# Side-chain swaps in a minibinder against Immunity protein 7

The target, Immunity protein 7 from Actinomadura (possibly one domain of it): MQSESIPVLTADGVRGTWTVSASEVGPPWLLTLRAEDGREWNSEADDLFSAFQEIRRHTDAEGIRLCVNGARRDAHPSGMSRDMGGGRMLYVLPPRRGLKMLLSLFKRPTRRNMIYIFDPTSCESVVPVGEQIRYFDDWVGSDD

The starting binder, 85 residues long: DEEEFLKEYKELMKKIKEKFPGYDIDFVDLIFSKLVKKIKNKKEFIELLRELLESKKEEDFENFLFKLSEKFPSFRKFFEKFFNQ

In silico complex, binder last:
């Protein structure tokens, strides 16, 4: 298990620093979120991104925002990243405007940066799991 | 059958990644994994992936994308919506 501090914003607007602990290998991938007051959430899944979403479904219900890249509306791992590294490295979906050719979307860029699931991000950029999923579905154009 | 399809899909995409280093196949997989859920004829899709692995030319990835848009509505909708203004 490896532990990291993450920034959190509670429903009443109080900022905190909580701890995520993740298994180093999987599957199963194990994830624990521990609040400053000692509350814990635990999950296990086929990858850490999915395990994080399972915890987030519970914290979403309480209005708690986990202000890290894994909760960004526009961040998702590839299937290969899920299989090889548990989904720790995420793509940011590019805006659809300004992209003129499909091949430029798929060609290997010299500067396409992947971001780490538990690195801090602004609390304004994070959304509930349902919104994260809906944003991706809309971006791709699938009519789930 | 769905588990068998996904297992073979993952295996083939890993091989495609090795064959086409000029493409970000991990990012392709991010998109494709969502689009393949709507495909009725999953065997035809697998056959196209195998055909791509047997190709001898880099531009065959572009031809593969064109074939996907012709054969599968989910891919056609993505390509059309992607370019529509």
């Amino acid at each position: 298990m490896q532990s990291e501090s993450i920034p959190v914003l509670t429903a009443d607007g109080v900022r905190g620093t909580w701890t995520v602990s993740a298994s180093e290998v999987g599957p199963p991938w194990l994830l624990t979120l521990r609040a400053e007051d000692g509350r814990e959430w635990n999950s296990e899944a086929d990858d850490l991104f999915s395990a994080f979403q399972e915890i987030r479904r519970h914290t979403d219900a309480e209005g708690i925002r986990l202000c890290v890249n894994g909760a960004r509306r526009d961040a998702h791992p590839s299937g290969m990243s899920r299989d090889m590294g548990g989904g720790r490295m995420l793509y940011v979906l590019p805006p659809r405007r300004g992209l003129k050719m499909l091949l430029s979307l798929f060609k290997r860029p010299t500067r396409r940066n992947m971001i780490y699931i538990f690195d801090p991000t602004s609390c304004e950029s994070v959304v509930p799991v349902g919104e994260q999923i809906r944003y991706f579905d809309d971006w791709v154009g699938s009519d789930d | 059958d769905e588990e068998e399809f996904l297992k073979e899909y993952k295996e083939l995409m890993k091989k495609i990644k090795e064959k086409f280093p000029g493409y970000d196949i991990d990012f392709v997989d991010l998109i494709f994994s969502k689009l393949v859920k709507k495909i009725k004829n999953k065997k035809e899709f697998i056959e196209l992936l195998r055909e791509l692995l047997e190709s001898k030319k880099e531009e065959d990835f572009e031809n593969f994308l064109f074939k996907l848009s012709e054969k599968f509505p989910s891919f056609r909708k993505f390509f059309e919506k992607f370019f529509n203004q």

The site on the target included a stretch around Met80 and Tyr91, a helix bearing Leu102, Leu105 and Phe106, and a helix running from Phe136 to Val140. The binder faced it mainly with helices 2 and 5 and the loop before helix 2.

Every structure and every effect on binding described here was computed, not measured. Each candidate carried several binder swaps and was compared with the incumbent, the best design up to that point.

## Met13→Gly/Asp26→Tyr/Phe27→Ile

These swaps were expected to hurt badly, and the starting design stayed. In helix 2, Asp26 had rested against target Met80 and Tyr91, while Phe27 lay against target Tyr91, Pro94, Leu105 and Arg112. Met13 had only grazed target Met80. The candidate could not be placed reliably, but losing Phe27's ring or loosening helix 1 with glycine could have contributed.

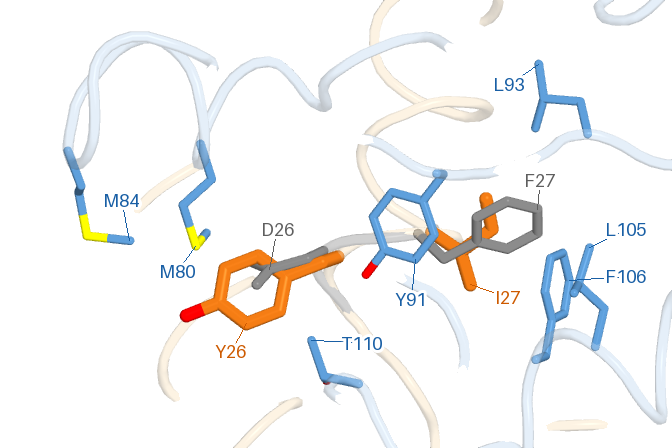
Phe27→Ile and Asp26→Tyr near target Met80, Tyr91 and Leu105, with old side chains gray, new ones orange and target residues blue. Only one of the repeated predictions is pictured each time, with dashes for its possible hydrogen bonds; some don't hold up in repeat predictions, and the text doesn't count them.

## Asp24→Met/Phe27→Trp

This pair was also expected to hurt severely and was dropped. Loop residue Asp24 had hydrogen-bonded to target Tyr91 and formed a salt bridge with Arg112, neither of which methionine can replicate. Tryptophan may have been too bulky at 27, though no dependable complex emerged to show it.

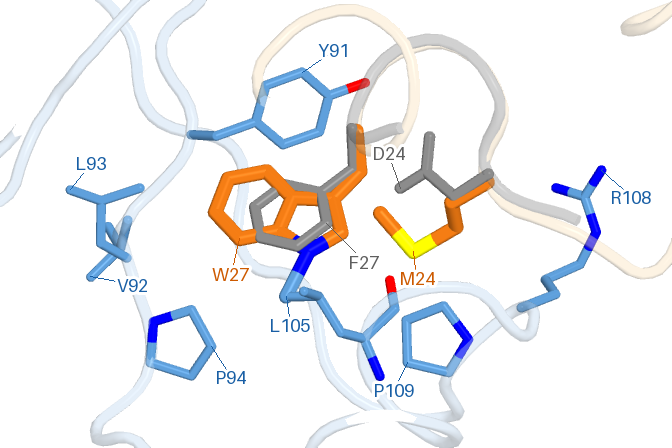
Phe27→Trp and Asp24→Met beside target Tyr91, Pro94 and Leu105.

## Lys10→Arg/Phe27→Met

The candidate was expected to hurt binding and was set aside. Lys10, in helix 1, had paired with target Asp83, and arginine kept the necessary charge. That cast suspicion on trading Phe27's flat ring for a flexible chain, but the binding geometry was uncertain.

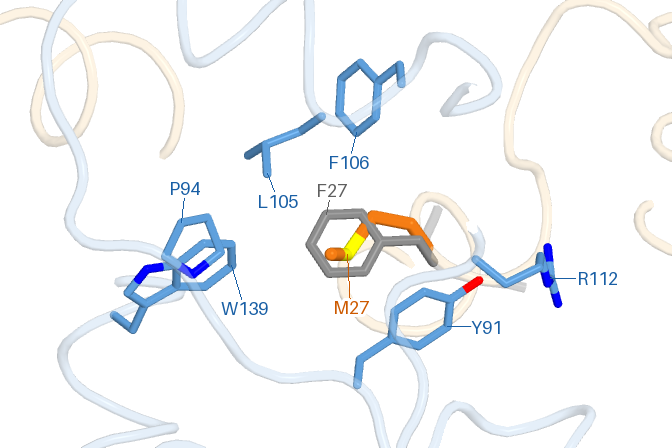
Phe27→Met among target Tyr91, Leu105 and Phe106.

## Ile31→Asp/Lys38→Gln/Phe79→Leu

A large predicted loss ruled out this combination. Ile31, in helix 2, had touched target Phe106 and Trp139, a greasy setting ill suited to a carboxylate. Glutamine removed the charge that paired Lys38 with target Asp144, and leucine shrank the helix 5 side chain facing target Leu102. No trustworthy model showed the new contacts.

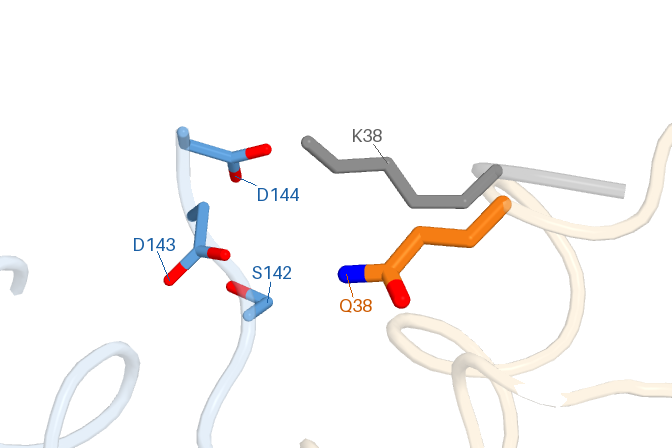
Lys38→Gln, laid onto the earlier design's pose, near target Ser142, Asp143 and Asp144.

## Phe27→Gln/Lys81→Ala/Phe83→Tyr

These changes were expected to hurt greatly and were discarded. Glutamine put a polar group into Phe27's largely hydrophobic seat. In helix 5, Lys81 had contacted target Arg96 and Gly141, and Phe83 had touched target Leu102. With the candidate's placement unresolved, the cause remained open.

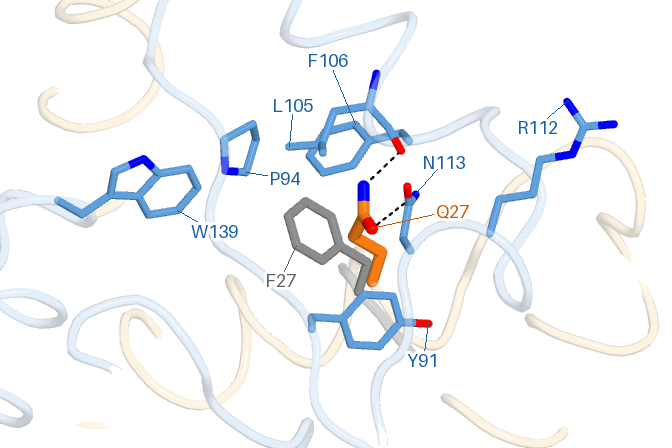
Phe27→Gln surrounded by target Tyr91, Leu105 and Trp139.

## Val28→Ala/Phe79→Gln

The pair was expected to make little difference, so the starting design remained the incumbent. Ala28 still touched target Phe106, Gln79 still reached target Leu102, and binder Phe61 gained contact with Phe106. Both positions seemed to tolerate a smaller or more polar side chain.

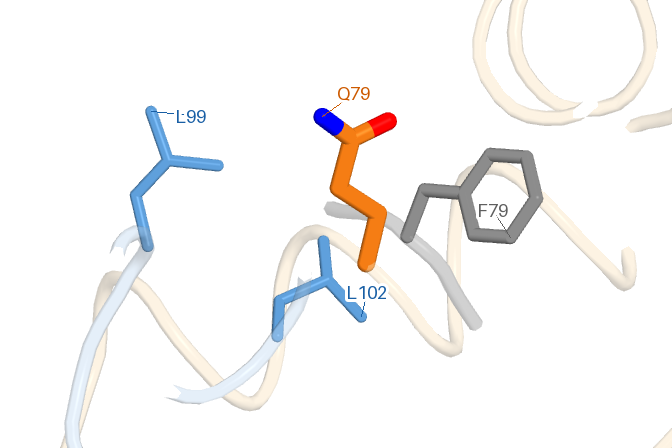
Phe79→Gln next to target Leu99 and Leu102.

## Pro21→Trp/Ile31→Met/Lys34→His

This trio was expected to hurt and was not kept. Pro21's backbone had hydrogen-bonded to target Arg108, and Lys34, in helix 2, had lain on target Phe136 while pairing with Asp137. Mostly neutral histidine would probably weaken that pairing, and methionine lacks Ile31's rigid branching. The new arrangement could not be modelled with confidence.

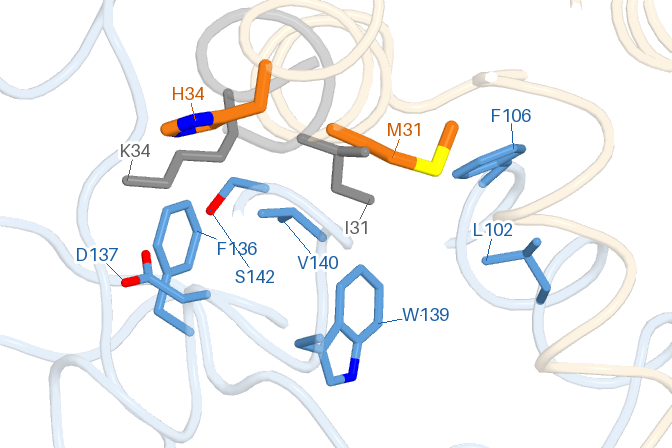
Lys34→His and Ile31→Met facing target Phe136, Asp137 and Trp139.

## Lys17→Met/Val28→Ile/Lys81→Arg

These swaps were expected to help, and the candidate became the incumbent. Met17, in helix 1, kept contact with target Met80, as did Ile28 with target Phe106, each offering more hydrophobic surface. Arg81 gained a salt bridge to target Asp138, although it sat near the like charge of Arg96. Elsewhere, binder Asp24 and Phe27 lost touch with target Arg112, while Phe27 reached Leu93. No single swap could claim the gain.

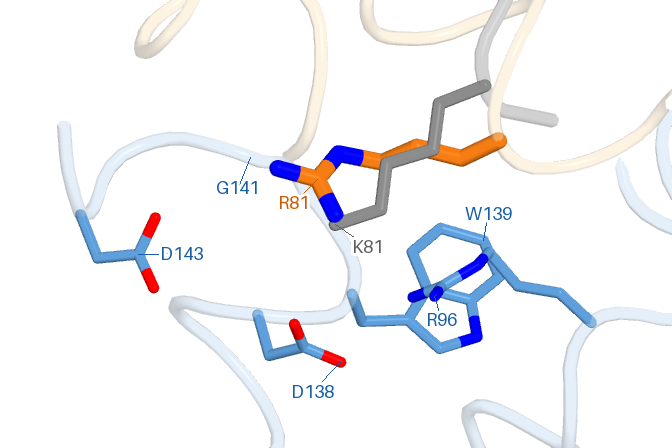
Lys81→Arg near target Arg96, Asp138 and Gly141.

## Gly22→Val/Lys38→Tyr

The prediction was that this pair would hurt, so the incumbent stood. Val22 kept the loop's backbone hydrogen bond to target Arg108 and added contact with Lys107. Tyr38 met target Ser142 but gave up the salt bridge to Asp144. The lost charge, or strain from replacing a loop glycine, may have outweighed the new packing.

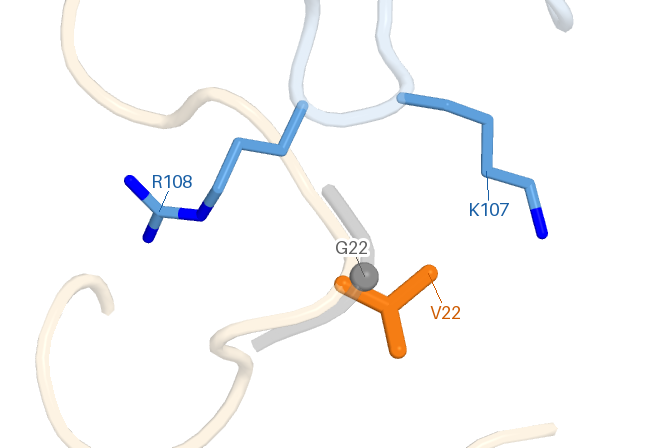
Gly22→Val beside target Lys107 and Arg108.

## Pro21→Gly/Tyr23→Gln

Expected to hurt heavily, these loop swaps were rejected. Tyr23 had lain against target Phe106 and Lys107, next to Pro21's backbone bond with Arg108. Removing both the aromatic ring and proline's stiffness plausibly unsettled the loop, though no reliable complex was obtained.

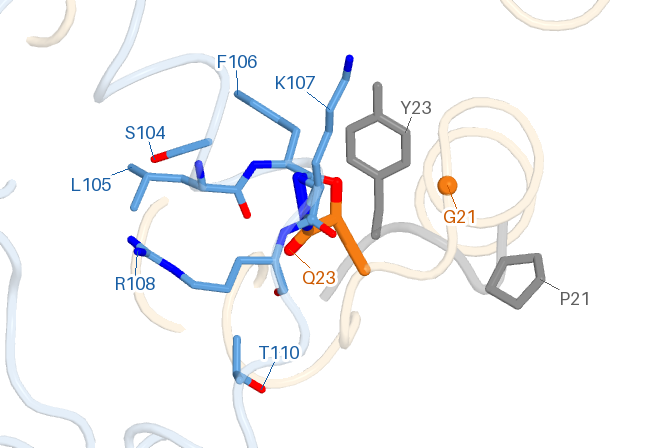
Tyr23→Gln and Pro21→Gly near target Phe106, Lys107 and Arg108.

## Asp24→Asn/Asp26→Gly

This pair was expected to help and was carried forward. Asn24 preserved the hydrogen bond to target Tyr91 and the backbone bond to Phe106, and now touched Pro109. Gly26 surrendered hydrogen bonds to target Ser78 and Tyr91, but binder Asp29 gained bonds to the backbone of target Gly79 and Met80. Removing acidic charge may have lowered the cost of burying this region, or glycine may have made room.

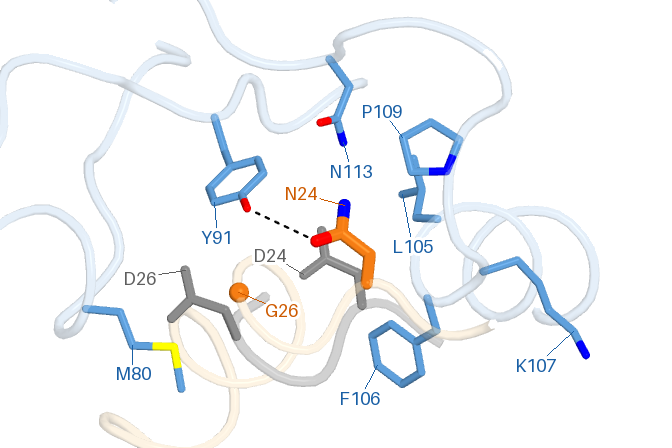
Asp24→Asn and Asp26→Gly around target Met80, Tyr91 and Pro109.

## Gly26→Asn/Ile31→Val/Phe82→Leu

The combination was expected to hurt sharply and was abandoned. Asn26 hydrogen-bonded to target Ser78 and Ser81, and Val31 still touched target Trp139. In helix 5, however, Leu82 fell short of Trp139, which Phe82 had reached, and binder Gly22 lost its bond to target Arg108. New hydrogen bonds apparently did not make up for these losses.

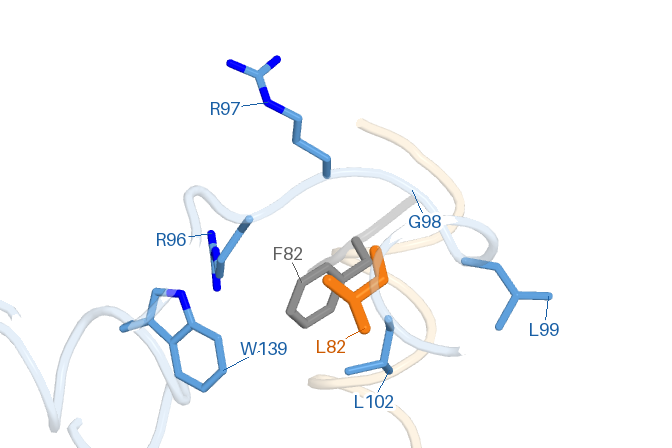
Phe82→Leu among target Arg96, Leu102 and Trp139.

## Phe27→Thr/Arg81→Trp/Gln85→Tyr

A steep predicted decline left the incumbent in place. Threonine was probably too small to span target Tyr91, Leu93, Leu105 and Phe106 as Phe27 had. Tryptophan removed Arg81's charge near target Asp138, while terminal Gln85 had hardly brushed target Arg96. The candidate's contacts could not be established.

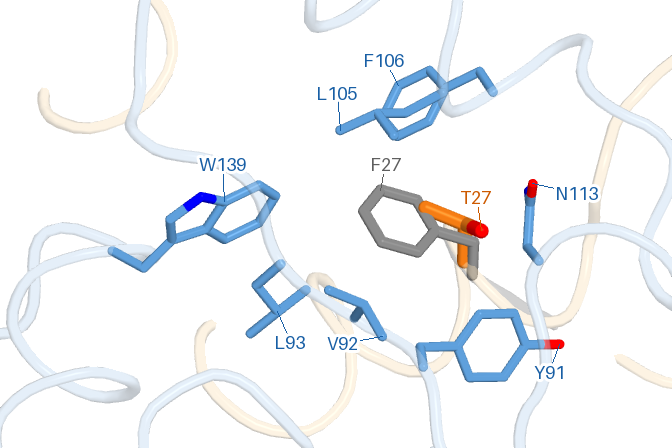
Phe27→Thr near target Tyr91, Leu93 and Leu105.

## Tyr23→Lys/Ile31→Phe/Arg81→His

These swaps were expected to hurt considerably and were not adopted. Lys23 made no stable contact where tyrosine had engaged target Phe106 and Lys107, and neighboring Gly22 and Asn24 lost their hydrogen bonds to the target. His81 touched target Arg97 instead of bonding to Asp138. Phe31 spread onto target Leu105 and Val140, which apparently could not offset the loosened loop.

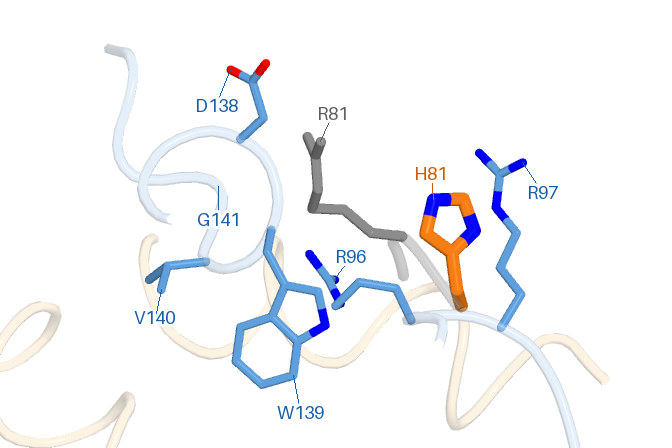
Arg81→His near target Arg96, Arg97 and Asp138.

## Glu18→Val/Phe83→Ala

The pair was expected to help, giving a new incumbent. Position 18, in helix 1, had no lasting target contact before or after, and Ala83 gave up Phe83's contact with target Leu99. The contacts did not explain the gain, though the ring at 83 appeared dispensable.

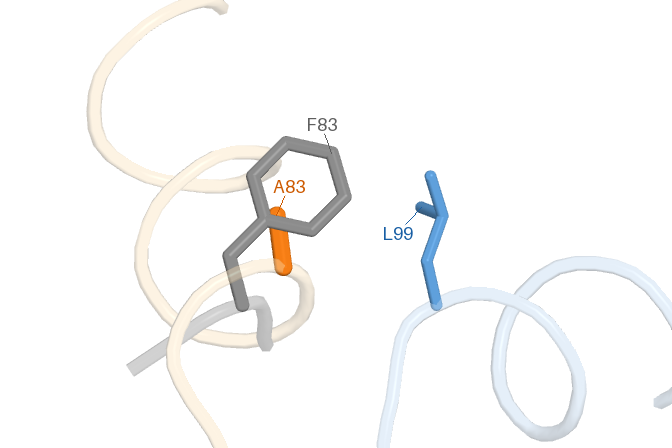
Phe83→Ala beside target Leu99.

## Val36→Arg/Arg50→Lys/Ser74→Ala

These swaps were likewise expected to help, and all were kept. They lay in helices 2, 3 and 5, and none engaged the target before or after. Arginine and alanine favor helices more than valine and serine do, so a steadier binder fold was one possible reason.

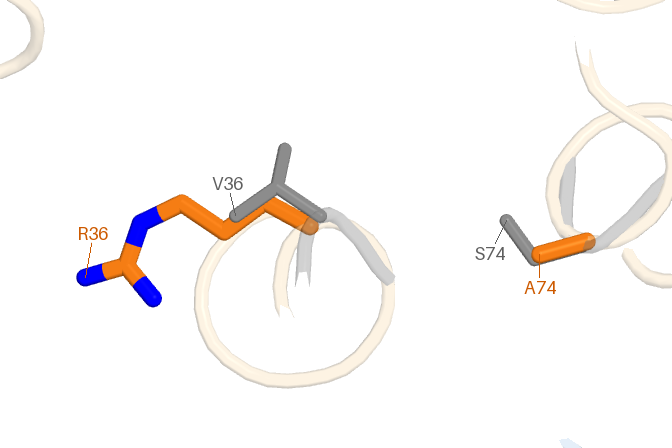
Val36→Arg and Ser74→Ala, with no target residue close enough to draw.

## Gly22→Gln/Ile31→Phe

Binding was expected to be badly hurt, and the incumbent stayed. Gln22 retained the backbone bond to target Arg108. Phe31 touched target Phe106 and Val140 but lost isoleucine's contact with Trp139. The larger ring may have fitted poorly, or the loop may have needed glycine's flexibility.

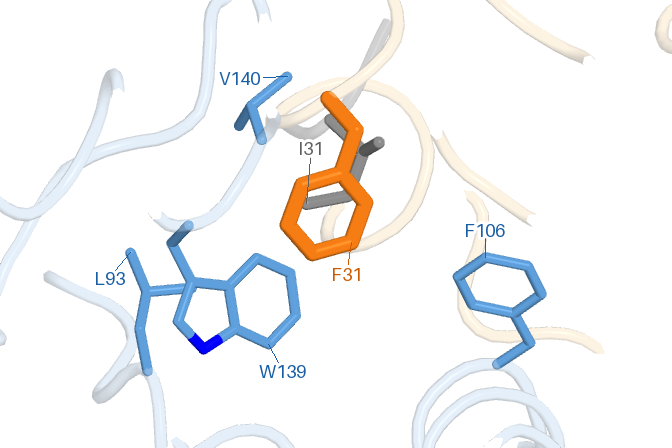
Ile31→Phe among target Phe106, Trp139 and Val140.

## Asp29→Trp/Ile31→Phe/Phe78→Leu

This candidate, too, was expected to hurt greatly and was dropped. Tryptophan could not accept the backbone hydrogen bonds that Asp29, in helix 2, had made with target Gly79 and Met80. Leucine shrank Phe78, which had bridged target Leu102, Trp139 and Val140 from helix 5. Whether Phe31 added to the damage was unclear, as no convincing complex formed.

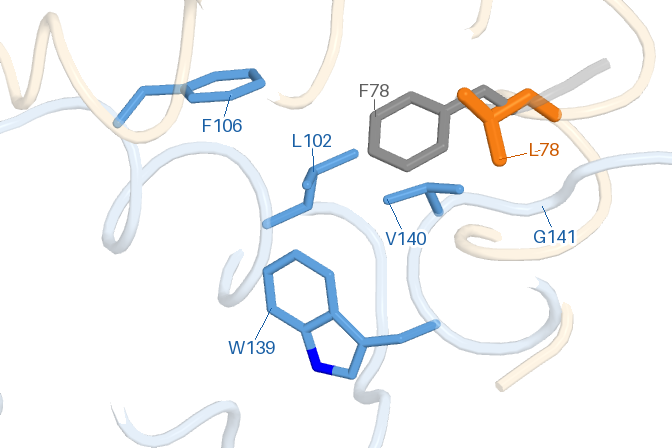
Phe78→Leu facing target Leu102, Trp139 and Val140.

## Phe27→His/Asp29→Glu

The pair was expected to hurt substantially and was rejected. Glu29 maintained the bonds to the backbone of target Gly79 and Met80. His27 kept touching target Tyr91 and Leu105 and bonded to the backbone of Val92, but lost Leu93, Phe106 and Trp139. Binder Asn24 also lost its bond to target Tyr91. The smaller, polar ring was the likelier cause.

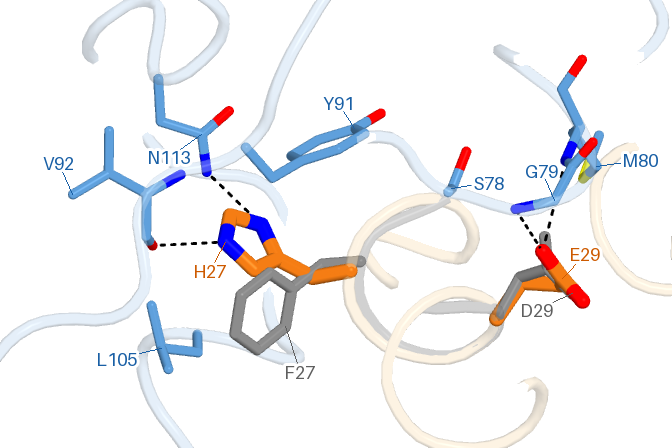
Phe27→His and Asp29→Glu near target Gly79, Met80, Tyr91 and Leu105.

## The final design and what the target wants

The best design was the incumbent established by Val36→Arg/Arg50→Lys/Ser74→Ala. It also carried Lys17→Met/Val28→Ile/Lys81→Arg, Asp24→Asn/Asp26→Gly and Glu18→Val/Phe83→Ala. It was predicted to bind far better than the start, through a confidently modelled interface.

Its sequence: DEEEFLKEYKELMKKIMVKFPGYNIGFIDLIFSKLRKKIKNKKEFIELLKELLESKKEEDFENFLFKLSEKFPAFRKFFERFANQ

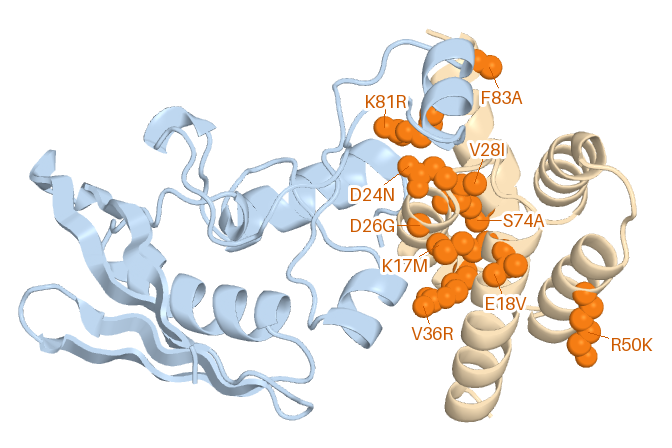
The whole final complex, with the target pale blue, the binder pale orange and side chains that differ from the start as orange spheres.

The predictions favored a hydrophobic center. Binder Phe27 filled the space among target Tyr91, Leu93, Leu105, Phe106 and Trp139, supported by binder Ile31, Phe78 and Phe82 around Trp139. Every candidate that replaced one of these fared worse, although always alongside other swaps.

Around that center, the predictions favored glycine at binder position 22, tyrosine at 23, neutral asparagine at 24, glycine at 26, and a hydrogen-bond acceptor at 29 for the target backbone. Positive side chains at 10, 34, 38 and 81 matched target Asp83, Asp137, Asp144 and Asp138, respectively. Positions 28, 79 and 83 looked more forgiving. The changes to avoid, by these predictions, were resizing the central side chains or making them polar, removing Tyr23's ring, and stripping positive charge from the rim.